# Tuning a minibinder against a bacterial Metanogen output domain-containing protein

The target is a bacterial Metanogen output domain-containing protein, possibly just one domain of it: MPESTDAMMQKIGRLHIFLCDVPMVGESIARAYSWTMAFFPWLGGVRKTKSIVETKQHLVEAGEQMGFPFQFSDIEGDRFILELPFCPYGFTESTHQRPCDTAMDMDRVMLRRCGAEMTITQTIPEGAERCRMEIVQKPAPGGG

The starting design is a 76-residue minibinder: RRWERRLERLRRRAARESEGLEILVDIQEGPSRKYLKKVRENTGDPGEIRRAERTLDFLVRDAEFLVDLVVRARNA

Predicted structure:
Amino acid sequence: MPESTDAMMQKIGRLHIFLCDVPMVGESIARAYSWTMAFFPWLGGVRKTKSIVETKQHLVEAGEQMGFPFQFSDIEGDRFILELPFCPYGFTESTHQRPCDTAMDMDRVMLRRCGAEMTITQTIPEGAERCRMEIVQKPAPGGG
Amino acid sequence: RRWERRLERLRRRAARESEGLEILVDIQEGPSRKYLKKVRENTGDPGEIRRAERTLDFLVRDAEFLVDLVVRARNA
Repeated sequence: MPESTDAMMQKIGRLHIFLCDVPMVGESIARAYSWTMAFFPWLGGVRKTKSIVETKQHLVEAGEQMGFPFQFSDIEGDRFILELPFCPYGFTESTHQRPCDTAMDMDRVMLRRCGAEMTITQTIPEGAERCRMEIVQKPAPGGG
Repeated sequence: RRWERRLERLRRRAARESEGLEILVDIQEGPSRKYLKKVRENTGDPGEIRRAERTLDFLVRDAEFLVDLVVRARNA
């Protein structure tokens, strides 16, 4: 069934809330599922980026395609800040802190496959007005 | 075809257990179809298409494993 990006993201959010509530192993299962879902873009030929400029451009394009109001800082060295004024997964309450972290594993893995690292520096479930991530380019491996 | 039938069987099984597990299975279908469509657009080789479908079947088995783990954890 074709769905909008917003509906799909909110389904993923609800899944992570459900999984994280499963005793003892739920968090681990949620992270494993994030890895599974991050694997699909890799199968489709995700390309490594060669620079932080290229990584930022990919995220600008992704935000435009998905219709999310990504807000970017200027690039400083090999890093930049990405902020969102709302959580696309629908995480709004303090009880959503753990599902927020497990869901973001999907995004962390996708960026790592590109050659960047994403670090979440603040989230809406922890009380911030905005979700904020720092994205750092890793050096490209030789060859290719 | 095989991966689609397995995924649909898994969806029905998961729905018996909980709405949450049904969501786990439900959200896998779109990315799977998108991946297969992309492979078909980029190749005319039937062997590559068959390999893509075997990969999708493996991913359905992975989802079956995760559903099993959740069911066991909830019944413990």

The site is a largely helical, hydrophobic surface. One stretch of the target contributes M8, K11, R14, L15 and F18, and another contributes I29, Y33, T36, F40 and L43. The binder lays its second and third helices across both. All structures here are computed, and every verdict on binding comes from a prediction of interface quality, with nothing measured.

## R to Q at position 74

Substituting R with Q at position 74 leaves predicted binding essentially unchanged. In the binder's third helix, R74 rests against target F18 and V22, which the shorter glutamine only grazes. That packing seems to contribute little, and the starting design remains the running best.

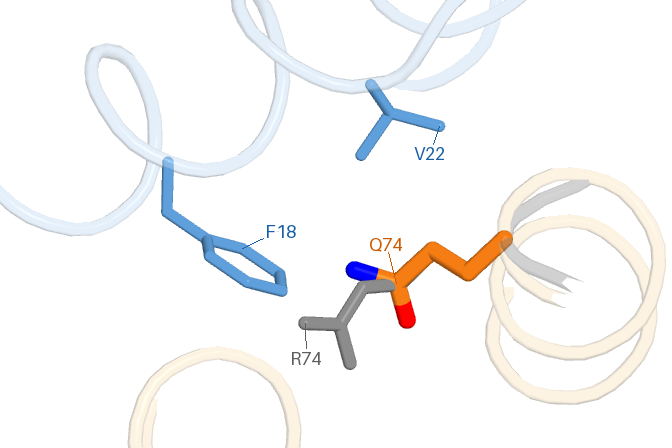
R to Q at binder position 74 near target F18 and V22, with the old side chain gray, the new one orange and target residues blue. These views use one predicted model apiece and draw its polar contacts as dashes; the text counts only contacts that most of the models share.

## Q to F at position 28

With Q to F at position 28, the modelled interface improves. Q28, in the second helix, lies against target F40, while phenylalanine reaches both F40 and M37. A nonpolar ring plausibly suits these greasy neighbours better than an amide does. Binder S32 also picks up target F40 and binder L66 picks up target A32, although binder S18 leaves target F18. This candidate becomes the running best.

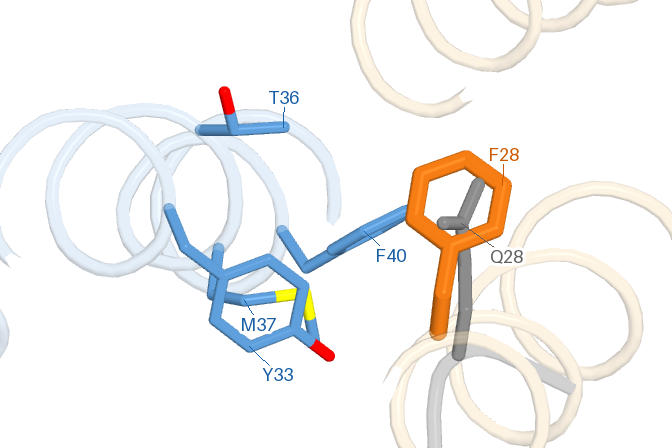
Q to F at binder position 28, with target Y33, T36, M37 and F40.

## V to K at position 70

V to K at position 70 is predicted to impair binding severely. V70 sits on the third helix against target F18 and I29, and the lysine candidate cannot be placed reliably. A long, charged side chain is probably a poor fit between those hydrophobic residues.

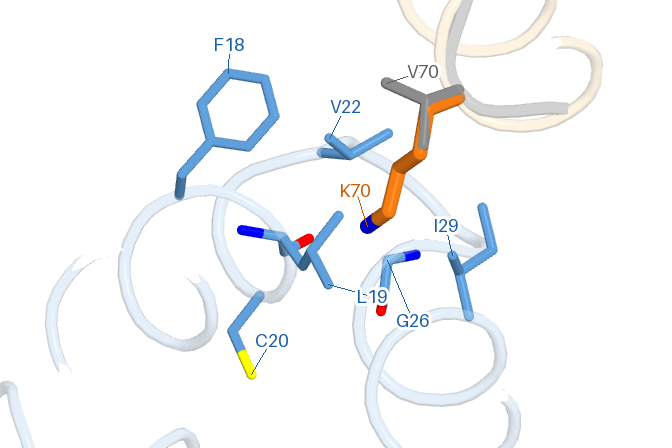
V to K at binder position 70, overlaid on the earlier design's pose, with target F18, L19, C20, V22, G26 and I29.

## L to F at position 56

Predicted binding is sharply reduced by L to F at position 56. This third-helix leucine only brushes target F40, yet phenylalanine leaves the docking uncertain. So faint a contact does not explain the loss, though the ring might disturb the binder's own packing.

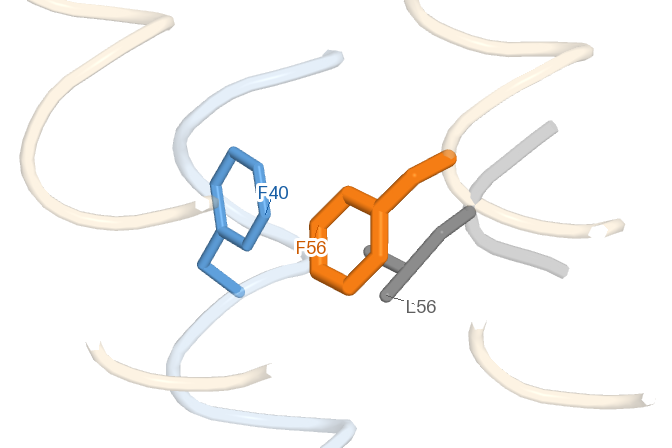
L to F at binder position 56, with target F40.

## I to V at position 23

After I to V at position 23, the modelled interface deteriorates badly. Both side chains lie against target K11 from the second helix, and binder S18 even regains target F18. Valine is just one carbon smaller, and the contacts offer no clear reason for such a drop.

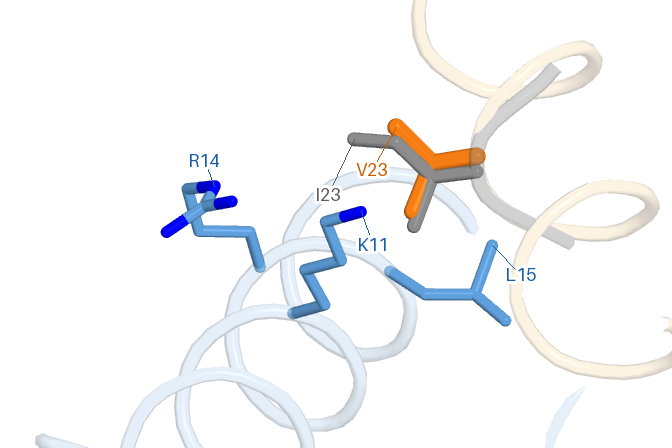
I to V at binder position 23, with target K11, R14 and L15.

## L to M at position 56 and L to F at position 69

Combining L to M at position 56 with L to F at position 69 greatly reduces predicted binding. Beforehand, L56 skims target F40 and L69, further along the third helix, meets target I29. Afterwards, no dependable binding arrangement emerges. Either the flexible methionine or the bulkier ring could be responsible.

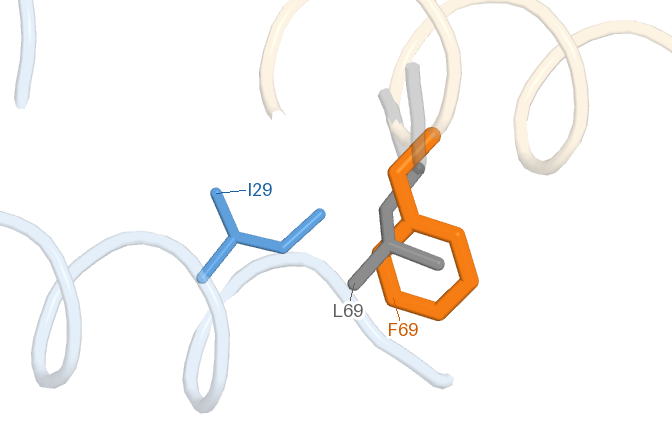
L to F at binder position 69, with target I29.

## L to V at position 59

The modelled interface deteriorates steeply with L to V at position 59. From the third helix, L59 nestles against target F39 and F40, whereas the valine candidate has no trustworthy placement. Valine is shorter and less favorable in a helix, so it may fail to support this aromatic patch.

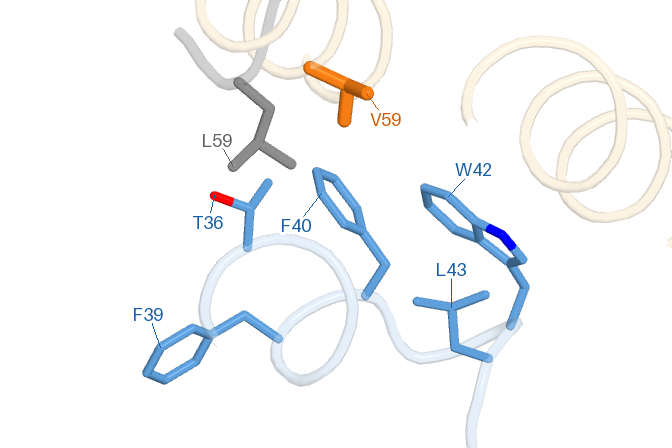
L to V at binder position 59, with target T36, F39, F40, W42 and L43.

## L to F at position 66

L to F at position 66 is predicted to impair binding heavily. The third-helix leucine covers target I29, A32 and Y33, and phenylalanine keeps these while adding T36. However, binder D62 loses its hydrogen bond to target T36, and binder T55 separates from target L43. The ring may be wedging the helix away, gaining locally at its neighbours' expense.

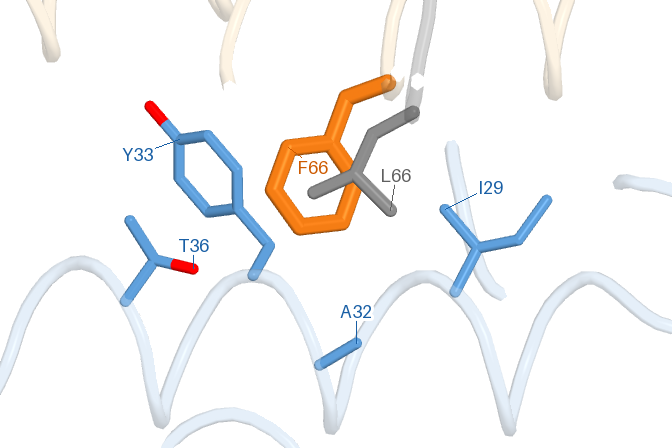
L to F at binder position 66, with target I29, A32, Y33 and T36.

## F to I at position 28 and L to A at position 59

Predicted binding falls a long way when F to I at position 28 accompanies L to A at position 59. Isoleucine trades target M37 and F40 for Y33, and alanine keeps F40 but loses F39. Binder S32 also comes off target F40, and binder L66 off target I29 and A32. Shrinking both side chains probably underfills the area around F40, but their separate effects are unknown.

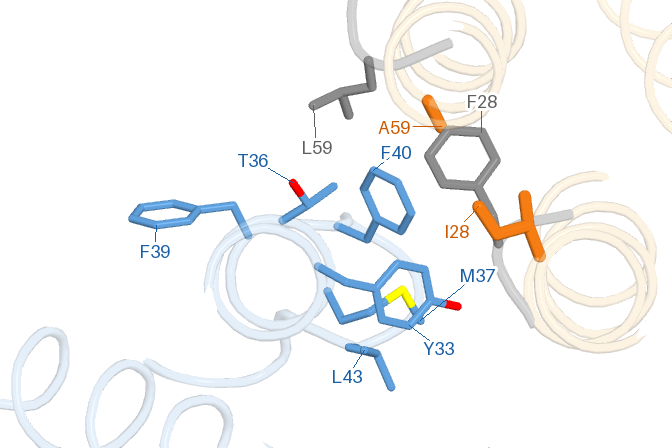
F to I at binder position 28 and L to A at position 59, with target Y33, T36, M37, F39, F40 and L43.

## Y to M at position 35 and L to F at position 69

Pairing Y to M at position 35 with L to F at position 69 makes the modelled interface much worse. In the running best, second-helix Y35 leans on target L43 and L69 on target I29. The candidate's position on the target is uncertain. Both pairs containing F69 fare poorly, which makes it suspect, but it is never tested alone.

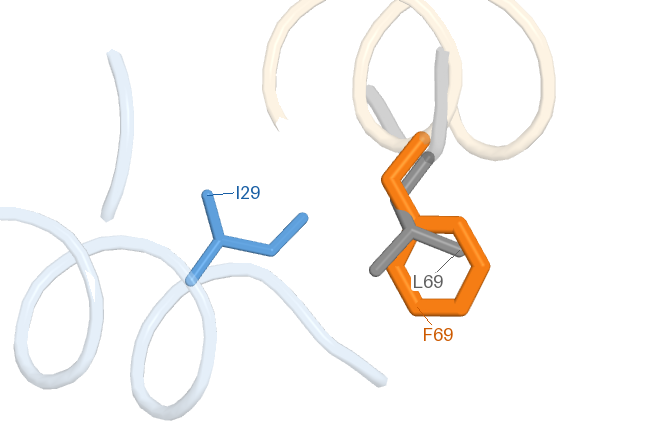
L to F at binder position 69, shown beside target I29.

## L to I at position 56 and L to Y at position 59

Together, L to I at position 56 and L to Y at position 59 strongly reduce predicted binding. Position 56 loses its faint touch on target F40. Y59 lies against target T36 and F40 and hydrogen-bonds to the backbone of F39, in place of leucine's packing on F39.

Elsewhere, binder S18 regains target F18, but binder L24 loses its backbone hydrogen bond to target Y33, and binder S32 and L66 leave target F40 and A32, respectively. The binder seems to shift, though neither substitution can be singled out.

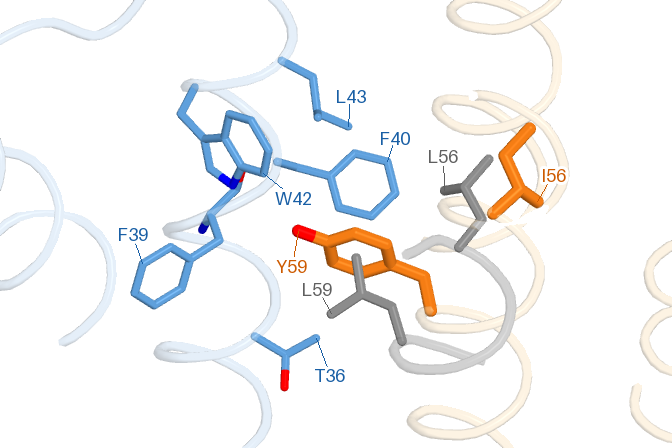
L to Y at binder position 59 and L to I at position 56, with target T36, F39, F40, W42 and L43.

## V to A at position 70

V to A at position 70 brings a large reduction in predicted binding. Where valine presses on target F18 and I29, alanine just skims V22 and I29. Binder R74 also loses target F18, while binder S18 picks it up. Taken with the lysine result, this suggests the spot needs a nonpolar side chain large enough to fill it.

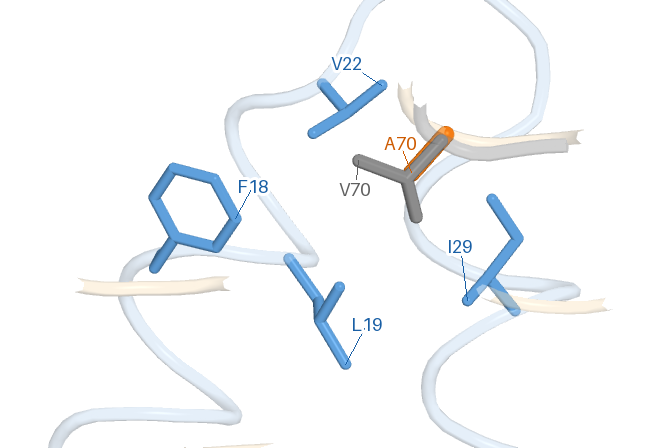
V to A at binder position 70, with target F18, L19, V22 and I29.

## L to F at position 21 and A to R at position 73

The modelled interface deteriorates drastically with L to F at position 21 plus A to R at position 73. Second-helix L21 lies on target F18, and third-helix A73 sits lightly by target loop residues V22 and V25. The candidate finds no convincing docked position. Added bulk at either site, or charge beside the valines, could be the cause.

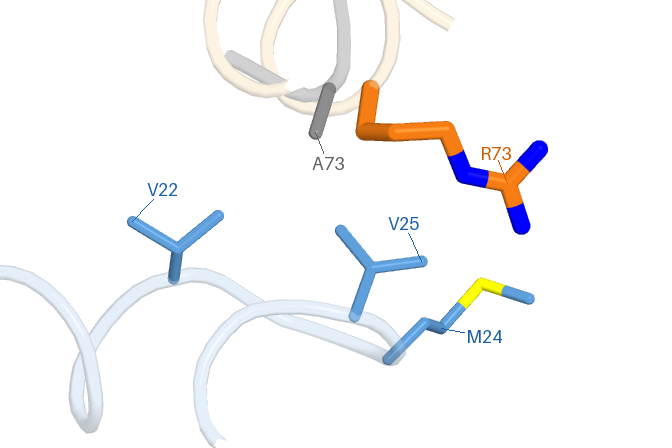
A to R at binder position 73, with target V22, M24 and V25.

## F to L at position 28

Predicted binding is reduced by F to L at position 28. Leucine only grazes target Y33 and M37, giving up the ring's packing on M37 and F40, and binder L66 loses target I29. Hydrophobicity alone appears insufficient without phenylalanine's reach and flat face.

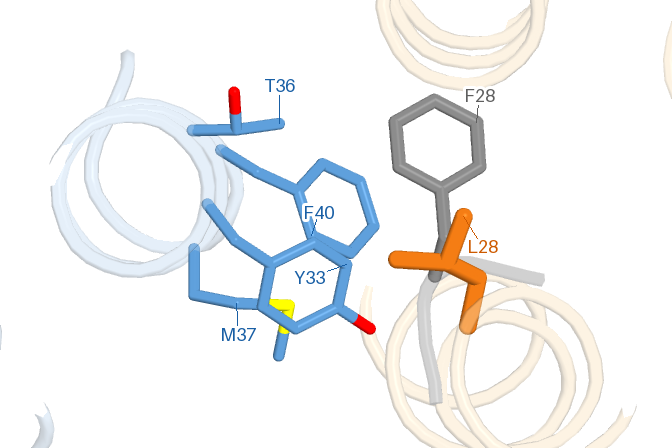
F to L at binder position 28, with target Y33, T36, M37 and F40.

## F to Y at position 28

F to Y at position 28 is predicted to impair binding dramatically. Phenylalanine's fit against target M37 and F40 gives way to a complex that cannot be modelled with confidence. Tyrosine adds only a hydroxyl, so there may be no room or hydrogen-bond partner for it at the ring's tip.

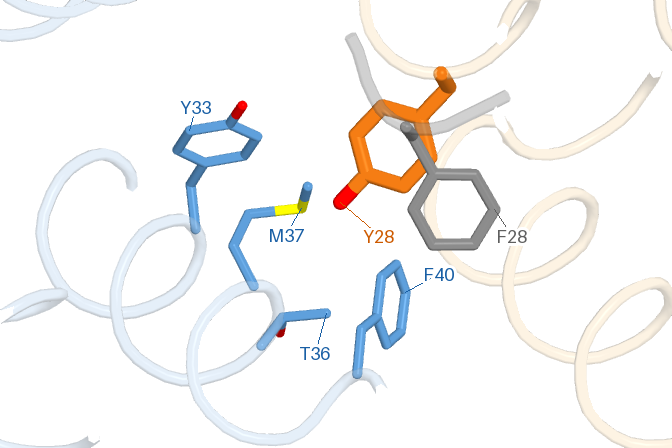
F to Y at binder position 28, with target Y33, T36, M37 and F40.

## L to F at position 24 and D to E at position 26

With L to F at position 24 and D to E at position 26, both in the second helix, predicted binding is improved. F24 keeps leucine's packing on target L15 and Y33 and the backbone hydrogen bond to Y33, and also reaches L19. E26 retains the salt bridge to target K11, now packs against that lysine too, and lacks aspartate's close approach to the like-charged target E3.

Fuller hydrophobic packing and better charge placement are both plausible explanations, and the credit cannot be divided. The pair is carried into the running best, alongside F28.

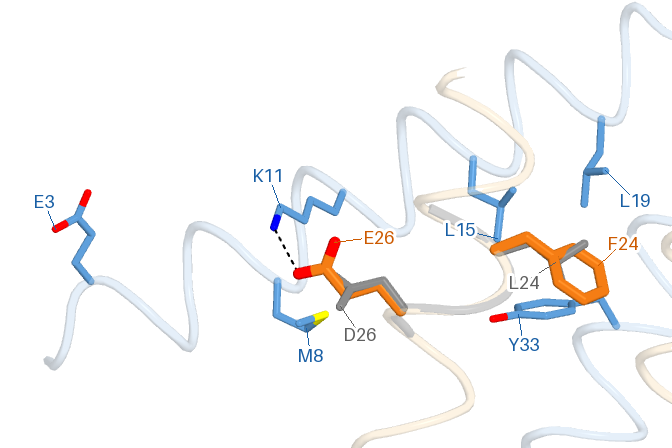
L to F at binder position 24 and D to E at position 26, with target E3, M8, K11, L15, L19 and Y33.

## K to Y at position 38

K to Y at position 38 makes the modelled interface far worse. From the second helix, lysine hydrogen-bonds to the backbone of target G44, while tyrosine merely rests against G44 and G45. Binder F28 loses target M37 and binder L66 loses target Y33, though binder S18 regains target F18. The exposed backbone here seems better served by lysine's flexible donor than by a ring.

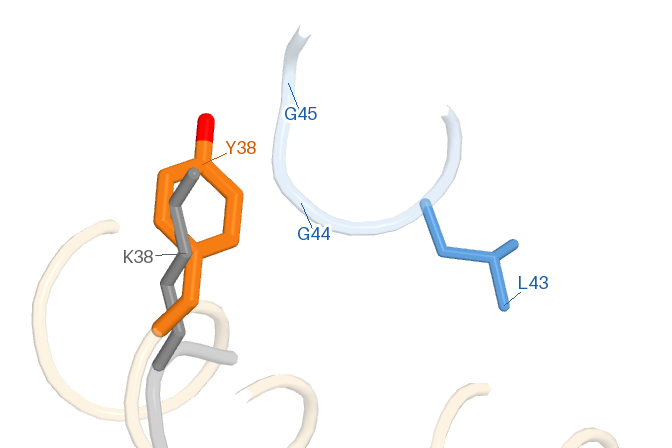
K to Y at binder position 38, with target L43, G44 and G45.

## G to L at position 20

Changing G to L at position 20 reduces predicted binding. The second-helix glycine hardly meets target L15 and F18, while leucine packs against R14 and F18. In exchange, binder F24, P31 and R74 lose target L19, M37 and V22, respectively. The added bulk may nudge the binder out of its seat.

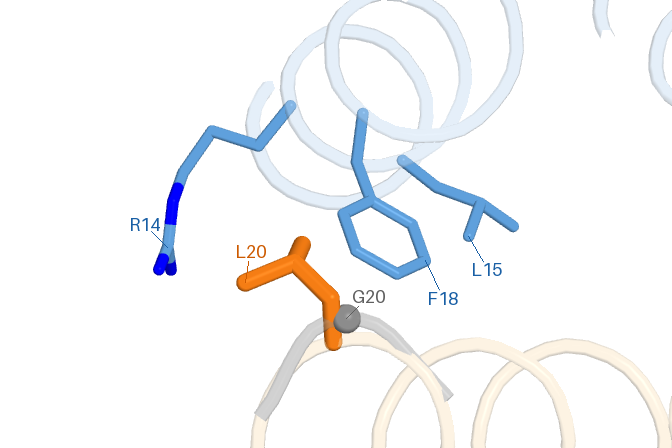
G to L at binder position 20, with target R14, L15 and F18.

## The final design

The best design overall carries L to F at position 24, D to E at position 26 and Q to F at position 28: RRWERRLERLRRRAARESEGLEIFVEIFEGPSRKYLKKVRENTGDPGEIRRAERTLDFLVRDAEFLVDLVVRARNA

Its predicted binding is greatly improved over the start, and its interface is modelled with confidence.

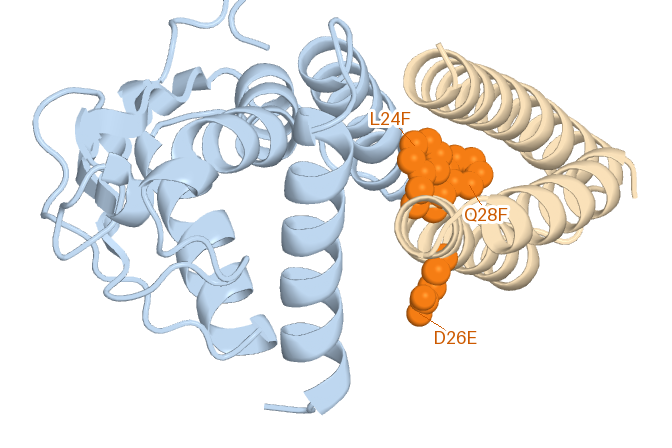
The final complex, with the target pale blue, the binder pale orange and side chains that differ from the start as orange spheres.

## What this target wants from a binder

The predictions favor closely fitted hydrophobic side chains along the second helix. The best-supported choice is phenylalanine at binder position 28, against target M37 and F40, where it beats glutamine, leucine and tyrosine. F24 over target L15, L19 and Y33 is favored as a pair with E26 beside target K11. Isoleucine is preferred to valine at position 23, and binder I27, though never varied, spans target M8, K11, I12, L15 and Y33.

On the third helix, they favor medium-sized aliphatic residues: L59 against target F39 and F40, L66 against target I29, A32 and Y33, and V70 against target F18 and I29. Binder K38 and D62 supply hydrogen bonds to target G44 and T36, while position 74 tolerates glutamine.

The predictions argue against shrinking positions 23, 59 or 70, putting lysine at 70, adding bulk at 20, or placing rings at 38, 56 or 66. A new contact tends not to pay when established packing and hydrogen bonds are lost elsewhere.